# Reading a minibinder interface on a halobacterial DUF7344 protein

The starting design is a 74-residue minibinder that sits against a DUF7344 domain-containing protein from Halobacteria, possibly just one domain of it.

Target sequence: MQSRQPGGPGEVVERWDRVFAALSAEPRRQIVTELMDVAPGEAVSLPEAGTNPALETEPERLQTQLHHHHLPVLADAGLVQWERDPFRAYRGRDFEEVTIVLESLYANVDAMPDRLVRGCRRLEREREQERDDDGGSSGYGVKG

Starting binder: SNLTREELKERIRELIIEIAERVGDVVNPKKFEEFLQSGDYDKFVDFLANLYEKHGSEEVVLIHIYALFYFHLP

In silico complex, binder last:
Amino acid sequence: MQSRQPGGPGEVVERWDRVFAALSAEPRRQIVTELMDVAPGEAVSLPEAGTNPALETEPERLQTQLHHHHLPVLADAGLVQWERDPFRAYRGRDFEEVTIVLESLYANVDAMPDRLVRGCRRLEREREQERDDDGGSSGYGVKG
Amino acid sequence: SNLTREELKERIRELIIEIAERVGDVVNPKKFEEFLQSGDYDKFVDFLANLYEKHGSEEVVLIHIYALFYFHLP
């Protein structure tokens, strides 16, 4: 049988391409990350869950971009469900696909080159958290 | 044990280029060229080799290559 089978290497690469395309904008990464931090089935408030204070996006522009672009992108990928009134998001049917990706990144964040971490708020936070937990190398002088 | 560290790193460089070609519309070509010519590229390849040796899986390597391209090189 020489036919290409479902689940082969090409299909795996297409799955990662779809997941990472959905995660390619910081507001979308922020929403997904916030959804990982709450219990399954719990909602996150929008636009707040999509904000990154380090970025220069006007709040009203972000709200419009979420409603007309980012949330449809996430929903079409099966990662998020969302509603307008109240404006909030939930995990979608295929949300586990993004948790696998993000958990792999978080698990290796301490060794990750700075280039990959810089500018990604959650990765920066995870690295700081791991370095503090790793025996608090500053723990001799920094208590309290 | 079948791949030397250098053979593994060469395979990883091939993967990086292959993925860059596949996601080409996402990646800013000028940023990518600058990355390839930087010390950050060698550090990234070493990091990926360490990941492969730790996890025994190409999947973890691919996840991190995709993260570079989609998060940092658009």

Binder helix 4 lies along a largely hydrophobic target surface that includes Trp16, Phe20 and Leu105, while helix 3 faces the target's stretch from Asn108 to Leu116. Salt bridges join binder Asp40 to target Arg115 and binder Glu59 to target Arg15.

Every structure and effect here comes from prediction, and no binding was measured. Each variant mutates the best binder so far, the incumbent, and is compared with it.

## p.His55Asn

What happens when a small amide replaces this helix 3 histidine?

Prediction: The mutation is tolerated, with predicted affinity about level. His55 hydrogen-bonds to target Asn108, whereas Asn55 finds no lasting partner, and binder Phe35 also lets go of target Arg115. Both contacts appear dispensable, but with nothing gained, the starting design stays.

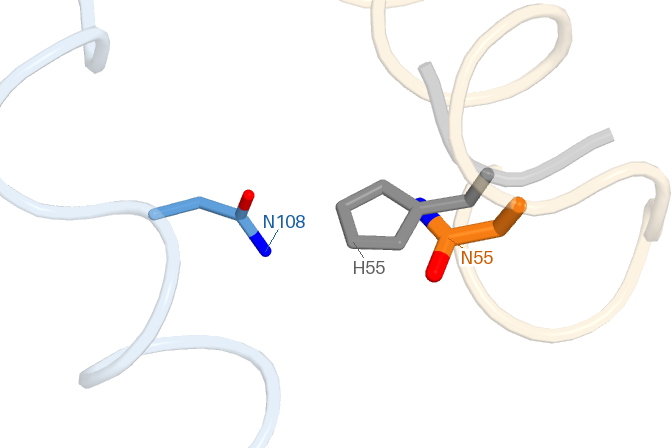
The p.His55Asn site beside target Asn108, with the old side chain in gray, the new in orange and the target in blue. Each close-up shows one of several predicted models, with close polar atoms joined by dashes; the discussion ignores those that don't recur across predictions.

## p.Phe71Leu

Can leucine stand in for phenylalanine late in helix 4?

Prediction: Predicted affinity falls. Phe71 nestles among target Phe20, Leu23, Arg29 and Cys120, and the leucine variant cannot be placed reliably on the target. Leucine is also hydrophobic, so the site probably needs the ring's size or flat shape. Phe71 stays.

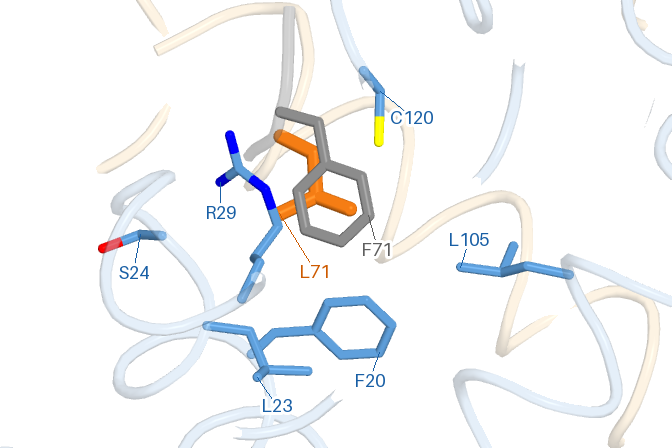
The p.Phe71Leu site among target Phe20, Leu23, Arg29 and Cys120.

## p.Thr4Ser and p.Glu59Phe

How does a smaller loop residue combine with an aromatic ring in helix 4?

Prediction: The pair is predicted to be severely damaging, and no dependable binding geometry emerges. Thr4 has no regular target partner, but Glu59 pairs with target Arg15 and leans on Trp16. Phenylalanine cannot form that salt bridge, making it the likelier culprit, though neither mutation is tested alone. Both are dropped.

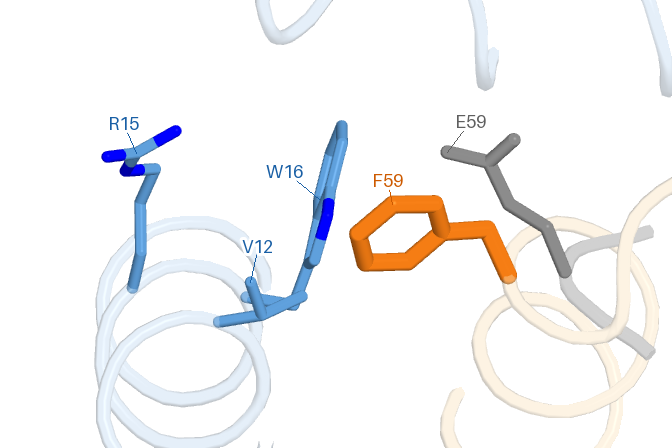
The p.Glu59Phe site with target Val12, Arg15 and Trp16.

## p.Leu51Trp and p.His55Gln

What follows from changing two neighbors on one face of helix 3?

Prediction: The changes are expected to reduce affinity, and neither is kept. Leu51 and His55 both meet target Asn108, but the variant's placement is too uncertain to assign new contacts. Since asparagine is tolerated at 55, crowding by tryptophan is a plausible cause, although glutamine could contribute.

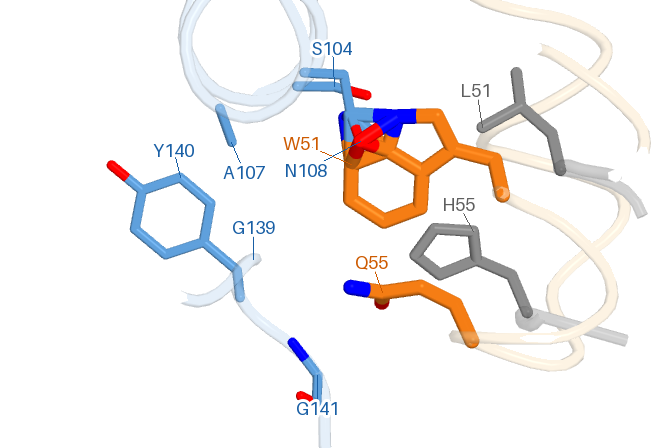
The p.Leu51Trp and p.His55Gln sites near target Ser104, Ala107 and Asn108.

## p.Lys43Glu and p.Leu62Asn

What do a charge reversal in helix 3 and an amide in helix 4 do together?

Prediction: Predicted affinity rises. Leu62 makes no persistent contact, whereas Asn62 hydrogen-bonds to the backbone of target Glu11 and Val13 and touches Val12 and Val13. Glu43 rests against target Pro113, which lysine only grazes. Binder Arg22 trades target Val13 for a salt bridge to Glu14, and binder Ile19 reaches target Val12.

An amide suits a loop's exposed backbone because it both donates and accepts hydrogen bonds, but the credit cannot be divided between the mutations. Both enter the incumbent.

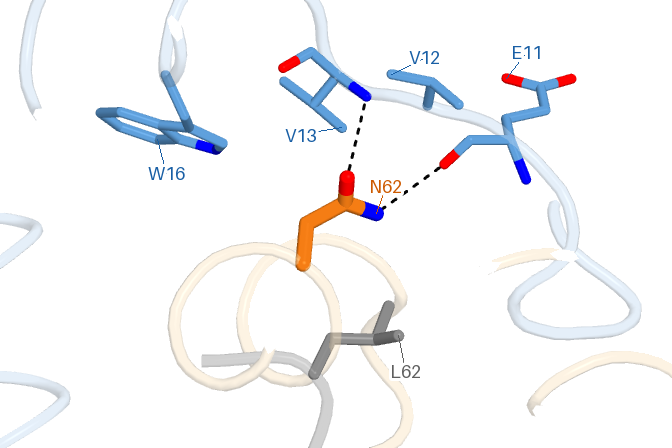
The p.Leu62Asn site with target Glu11, Val12, Val13 and Trp16.

## p.Tyr66Ala

What if this helix 4 tyrosine is cut back to a methyl group?

Prediction: Predicted affinity falls steeply. Tyr66 spans target Trp16, Asp17 and Phe20, and with alanine the complex has no trustworthy arrangement. Removing so much side chain presumably leaves that patch uncovered. The incumbent stands.

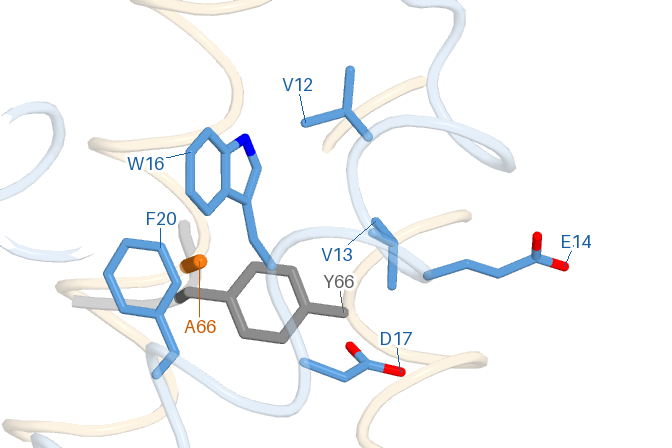
The p.Tyr66Ala site facing target Trp16, Asp17 and Phe20.

## p.Tyr66Ile

How does a branched hydrophobic residue fare at the same position?

Prediction: Isoleucine is expected to reduce affinity and is not adopted. It keeps target Phe20 but exchanges Trp16 and Asp17 for Val12 and Val13. The binder shifts, bringing helix 1 against target Pro9 and Gly10 and breaking the salt bridges from binder Arg22 and Glu59. Hydrophobicity seems a poor substitute for reach.

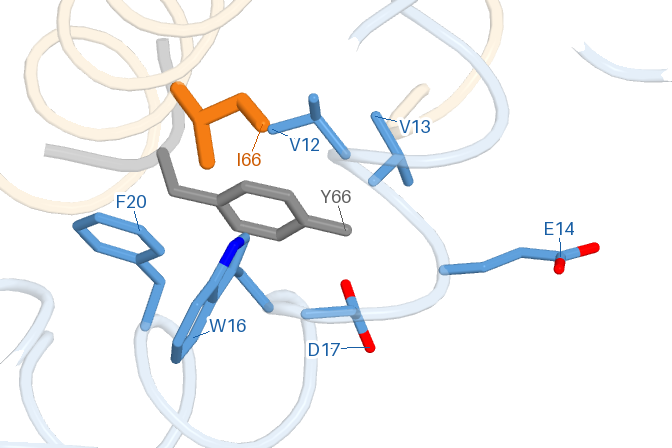
The p.Tyr66Ile site with target Val12, Val13, Trp16, Asp17 and Phe20.

## p.Tyr66Arg

And what about a long, positively charged side chain?

Prediction: Arginine is predicted to be advantageous. It retains tyrosine's contacts with target Trp16, Asp17 and Phe20 and adds a salt bridge to Asp17. Binder Leu15 and Glu18 also gain contacts with target Gly10 and Val12, respectively. Arginine probably fits because it can lie along aromatic rings while its tip pairs with the acid. Arg66 is carried forward.

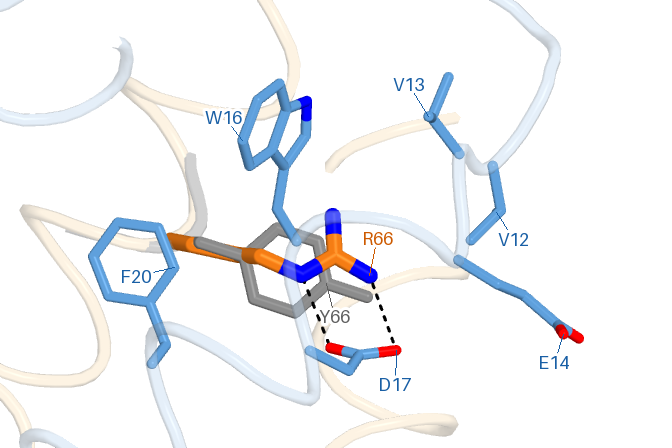
The p.Tyr66Arg site with target Trp16, Asp17 and Phe20.

## p.Leu15Tyr

What does a larger, aromatic residue do in helix 1?

Prediction: Predicted affinity is essentially unchanged. Leu15 touches target Gly10 and Val12, while Tyr15 holds no stable contact. Binder Leu8, Glu18 and Ile19 also lose their hold on target Pro9 or Val12, suggesting that this packing contributes little. The incumbent keeps leucine.

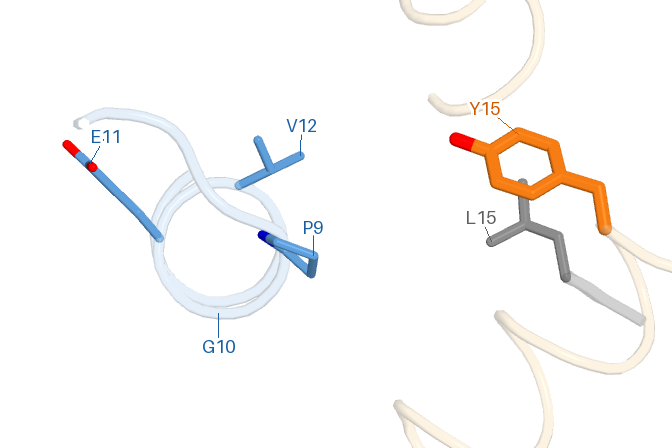
The p.Leu15Tyr site beside the target loop from Pro9 to Val12.

## p.Arg66Gln

Can a neutral polar residue take over from the new arginine?

Prediction: Predicted affinity falls. Of arginine's target partners, Trp16, Asp17 and Phe20, glutamine retains only Phe20, and binder Asn62 loses its hydrogen bond to target Val13. Binder Arg22 picks up a salt bridge to target Asp17, apparently without compensating. The substitutions at 66 together suggest that reach matters and positive charge helps. Arg66 remains.

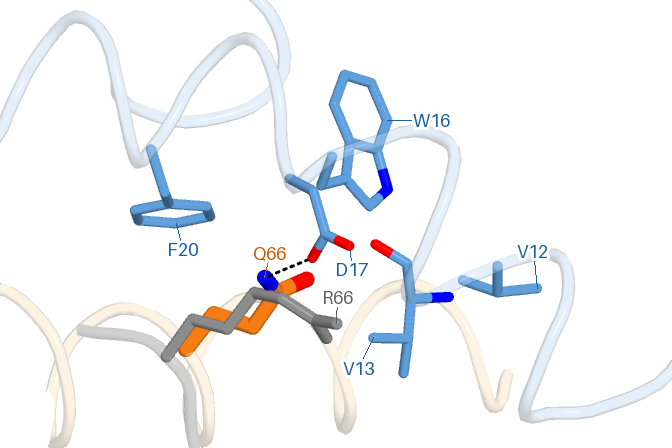
The p.Arg66Gln site with target Val13, Trp16, Asp17 and Phe20.

## p.Val60Leu and p.Asn62Glu

How does helix 4 respond to a larger hydrophobic residue and an added acid?

Prediction: The combination is expected to reduce affinity sharply. Leu60 meets target Ser104, which valine only brushes, but Glu62 loses asparagine's hydrogen bonds to the backbone of target Glu11 and Val13. Helix 1 also loses loop contacts. A carboxylate cannot donate hydrogen bonds and may be repelled by target Glu11, though Leu60 could share the blame. Neither is retained.

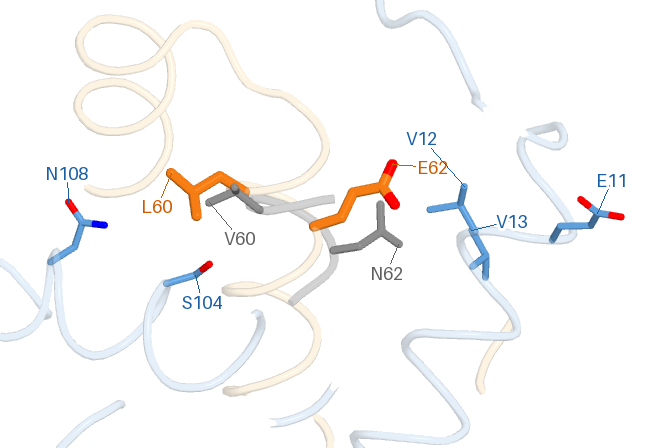
The p.Val60Leu and p.Asn62Glu sites with target Glu11, Val13, Ser104 and Asn108.

## p.Lys54Trp and p.Tyr70Leu

What happens when helix 3 gains a ring and helix 4 loses one?

Prediction: A large fall in predicted affinity rules this variant out. Lys54 skims target Ala107 and Asn108, whereas Trp54 reaches Ala111. Leu70 keeps tyrosine's contact with target Phe20 and adds Leu23 and Ser24. However, the binder shifts, and its Leu8 and Leu15 leave the target loop. The new contacts may reflect a poorer overall fit, for which either mutation could be responsible.

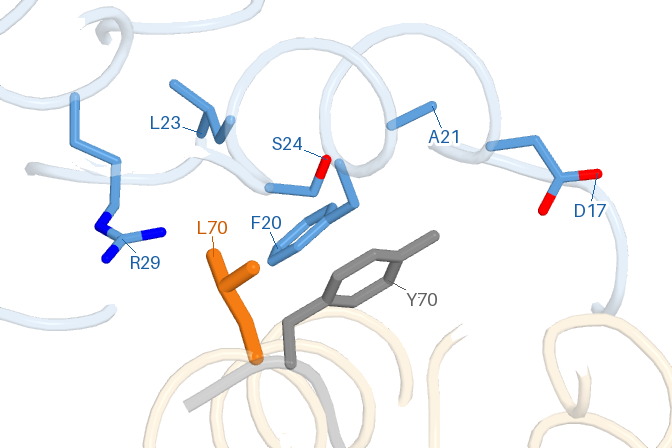
The p.Tyr70Leu site with target Phe20, Leu23 and Ser24.

## p.Glu59Met and p.Tyr70Glu

What if helix 4 gives up an acid at one position and acquires one at another?

Prediction: This is predicted to be highly damaging, so the incumbent holds. Met59 still touches target Trp16 but loses glutamate's salt bridge to Arg15. Glu70, like tyrosine, meets target Phe20, yet puts negative charge near that ring and Asp17. Either change could be costly. Binder Leu8 and Leu15 again leave the target loop.

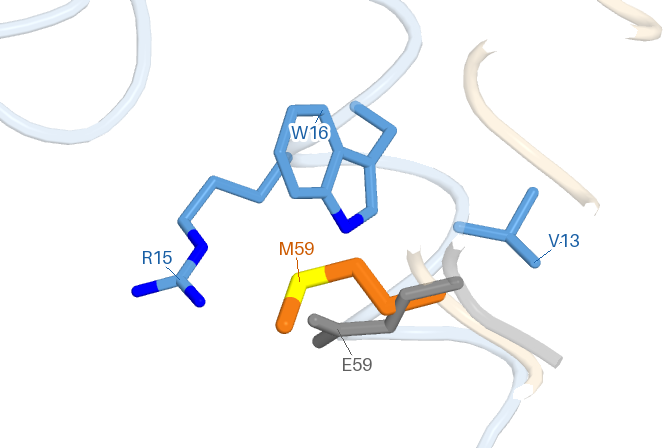
The p.Glu59Met site with target Val13, Arg15 and Trp16.

## p.Leu15Ile and p.Leu51Ile

Does moving the side-chain branch matter in helices 1 and 3?

Prediction: Both mutations together are tolerated, with little change in predicted affinity. Ile51 preserves leucine's contact with target Asn108, while Ile15 releases target Gly10 and Val12. Binder Lys54 gains hydrogen bonds to target Ala107 and Asn108, which may offset the loss, though helix 1 packing again looks optional. Both leucines stay.

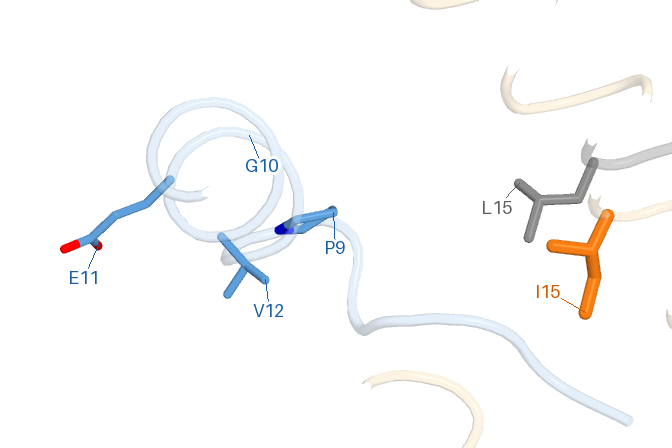
The p.Leu15Ile site beside target Pro9, Gly10 and Val12.

## p.Tyr52Glu

What is the effect of replacing this helix 3 ring with an acid?

Prediction: Predicted affinity falls sharply, and the variant has no convincing bound position. Tyr52 touches only target Pro9, which hardly explains so large an effect. The ring may also support the binder's own fold, or the charge may be unwelcome here. Tyrosine is retained.

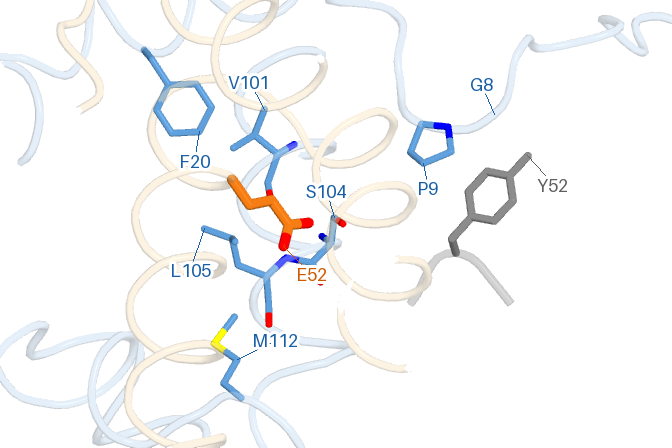
The p.Tyr52Glu variant, overlaid on the earlier design's pose, with target Gly8, Pro9 and Phe20 among the residues drawn.

## p.Asp40Glu

Does lengthening this helix 3 acid by one carbon make a difference?

Prediction: The mutation is expected to enhance affinity and joins the incumbent. Both acids lie against target Arg115 and form a salt bridge with it, so the contacts do not explain the gain. Glutamate may offer better geometry, and it generally favors helices more than aspartate does.

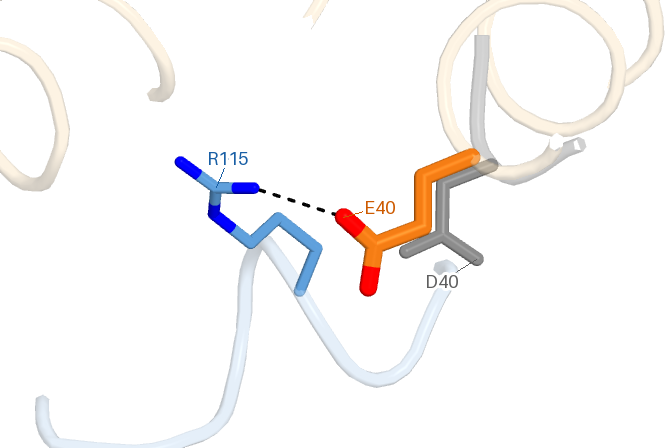
The p.Asp40Glu site facing target Arg115.

## p.Glu40Tyr and p.Phe47Trp

How does helix 3 handle two bulkier aromatic residues?

Prediction: The pair is predicted to be strongly damaging and is discarded. Trp47 keeps phenylalanine's contacts with target Ala111, Met112 and Pro113, adding Leu116 and a hydrogen bond to the Ala111 backbone. Tyr40 still touches target Arg115 but forfeits the salt bridge, and binder Glu43 leaves target Pro113. Lost charge pairing or excess bulk could outweigh the additions.

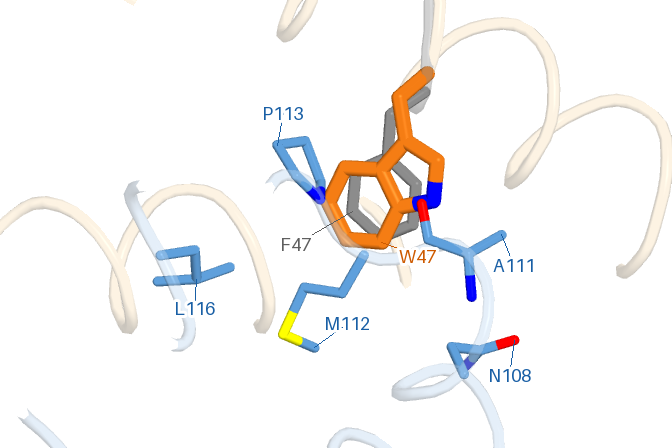
The p.Phe47Trp site with target Ala111, Met112, Pro113 and Leu116.

## The resulting design

The best design carries p.Asp40Glu, p.Lys43Glu, p.Leu62Asn and p.Tyr66Arg. Its predicted affinity is far above the starting design's, and its interface is modelled with confidence.

Final binder: SNLTREELKERIRELIIEIAERVGDVVNPKKFEEFLQSGEYDEFVDFLANLYEKHGSEEVVNIHIRALFYFHLP

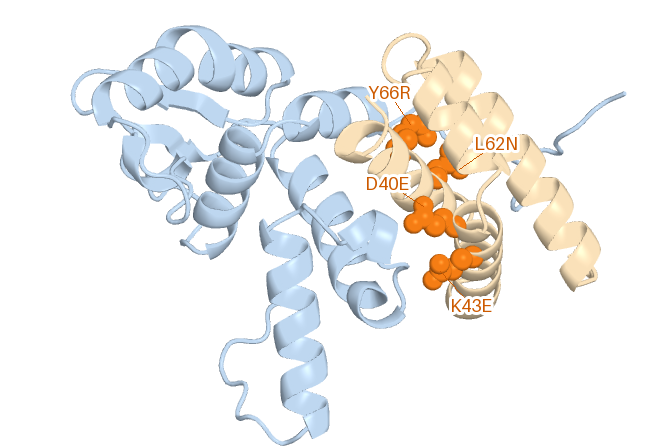
The whole final complex, with the target in pale blue, the binder in pale orange and the side chains that differ from the start as orange spheres.

## What this target wants from a binder

The predictions favor hydrophobic packing along helix 4, supported by well-placed polar groups. Single mutations give the clearest guidance: phenylalanine at binder position 71 beside target Phe20 and Leu23, arginine at 66 spanning target Trp16, Asp17 and Phe20, glutamate at 40 opposite target Arg115, and tyrosine rather than an acid at 52.

Paired mutations more tentatively favor asparagine at 62 for the target's loop backbone, glutamate at 59 for target Arg15, and keeping binder Glu43, Phe47 and Tyr70. Binder Ile63, His64, Ala67 and His72 also line the modelled interface but are untested. Positions 15 and 55 appear more forgiving.

The predictions argue against shortening the side chains at 66 or 71 and, less certainly, against removing the acids at 40 and 59, adding acids at 62 or 70, or placing tryptophan at 47, 51 or 54. Extra contacts alone are a poor guide, since several variants gain them while predicted affinity falls.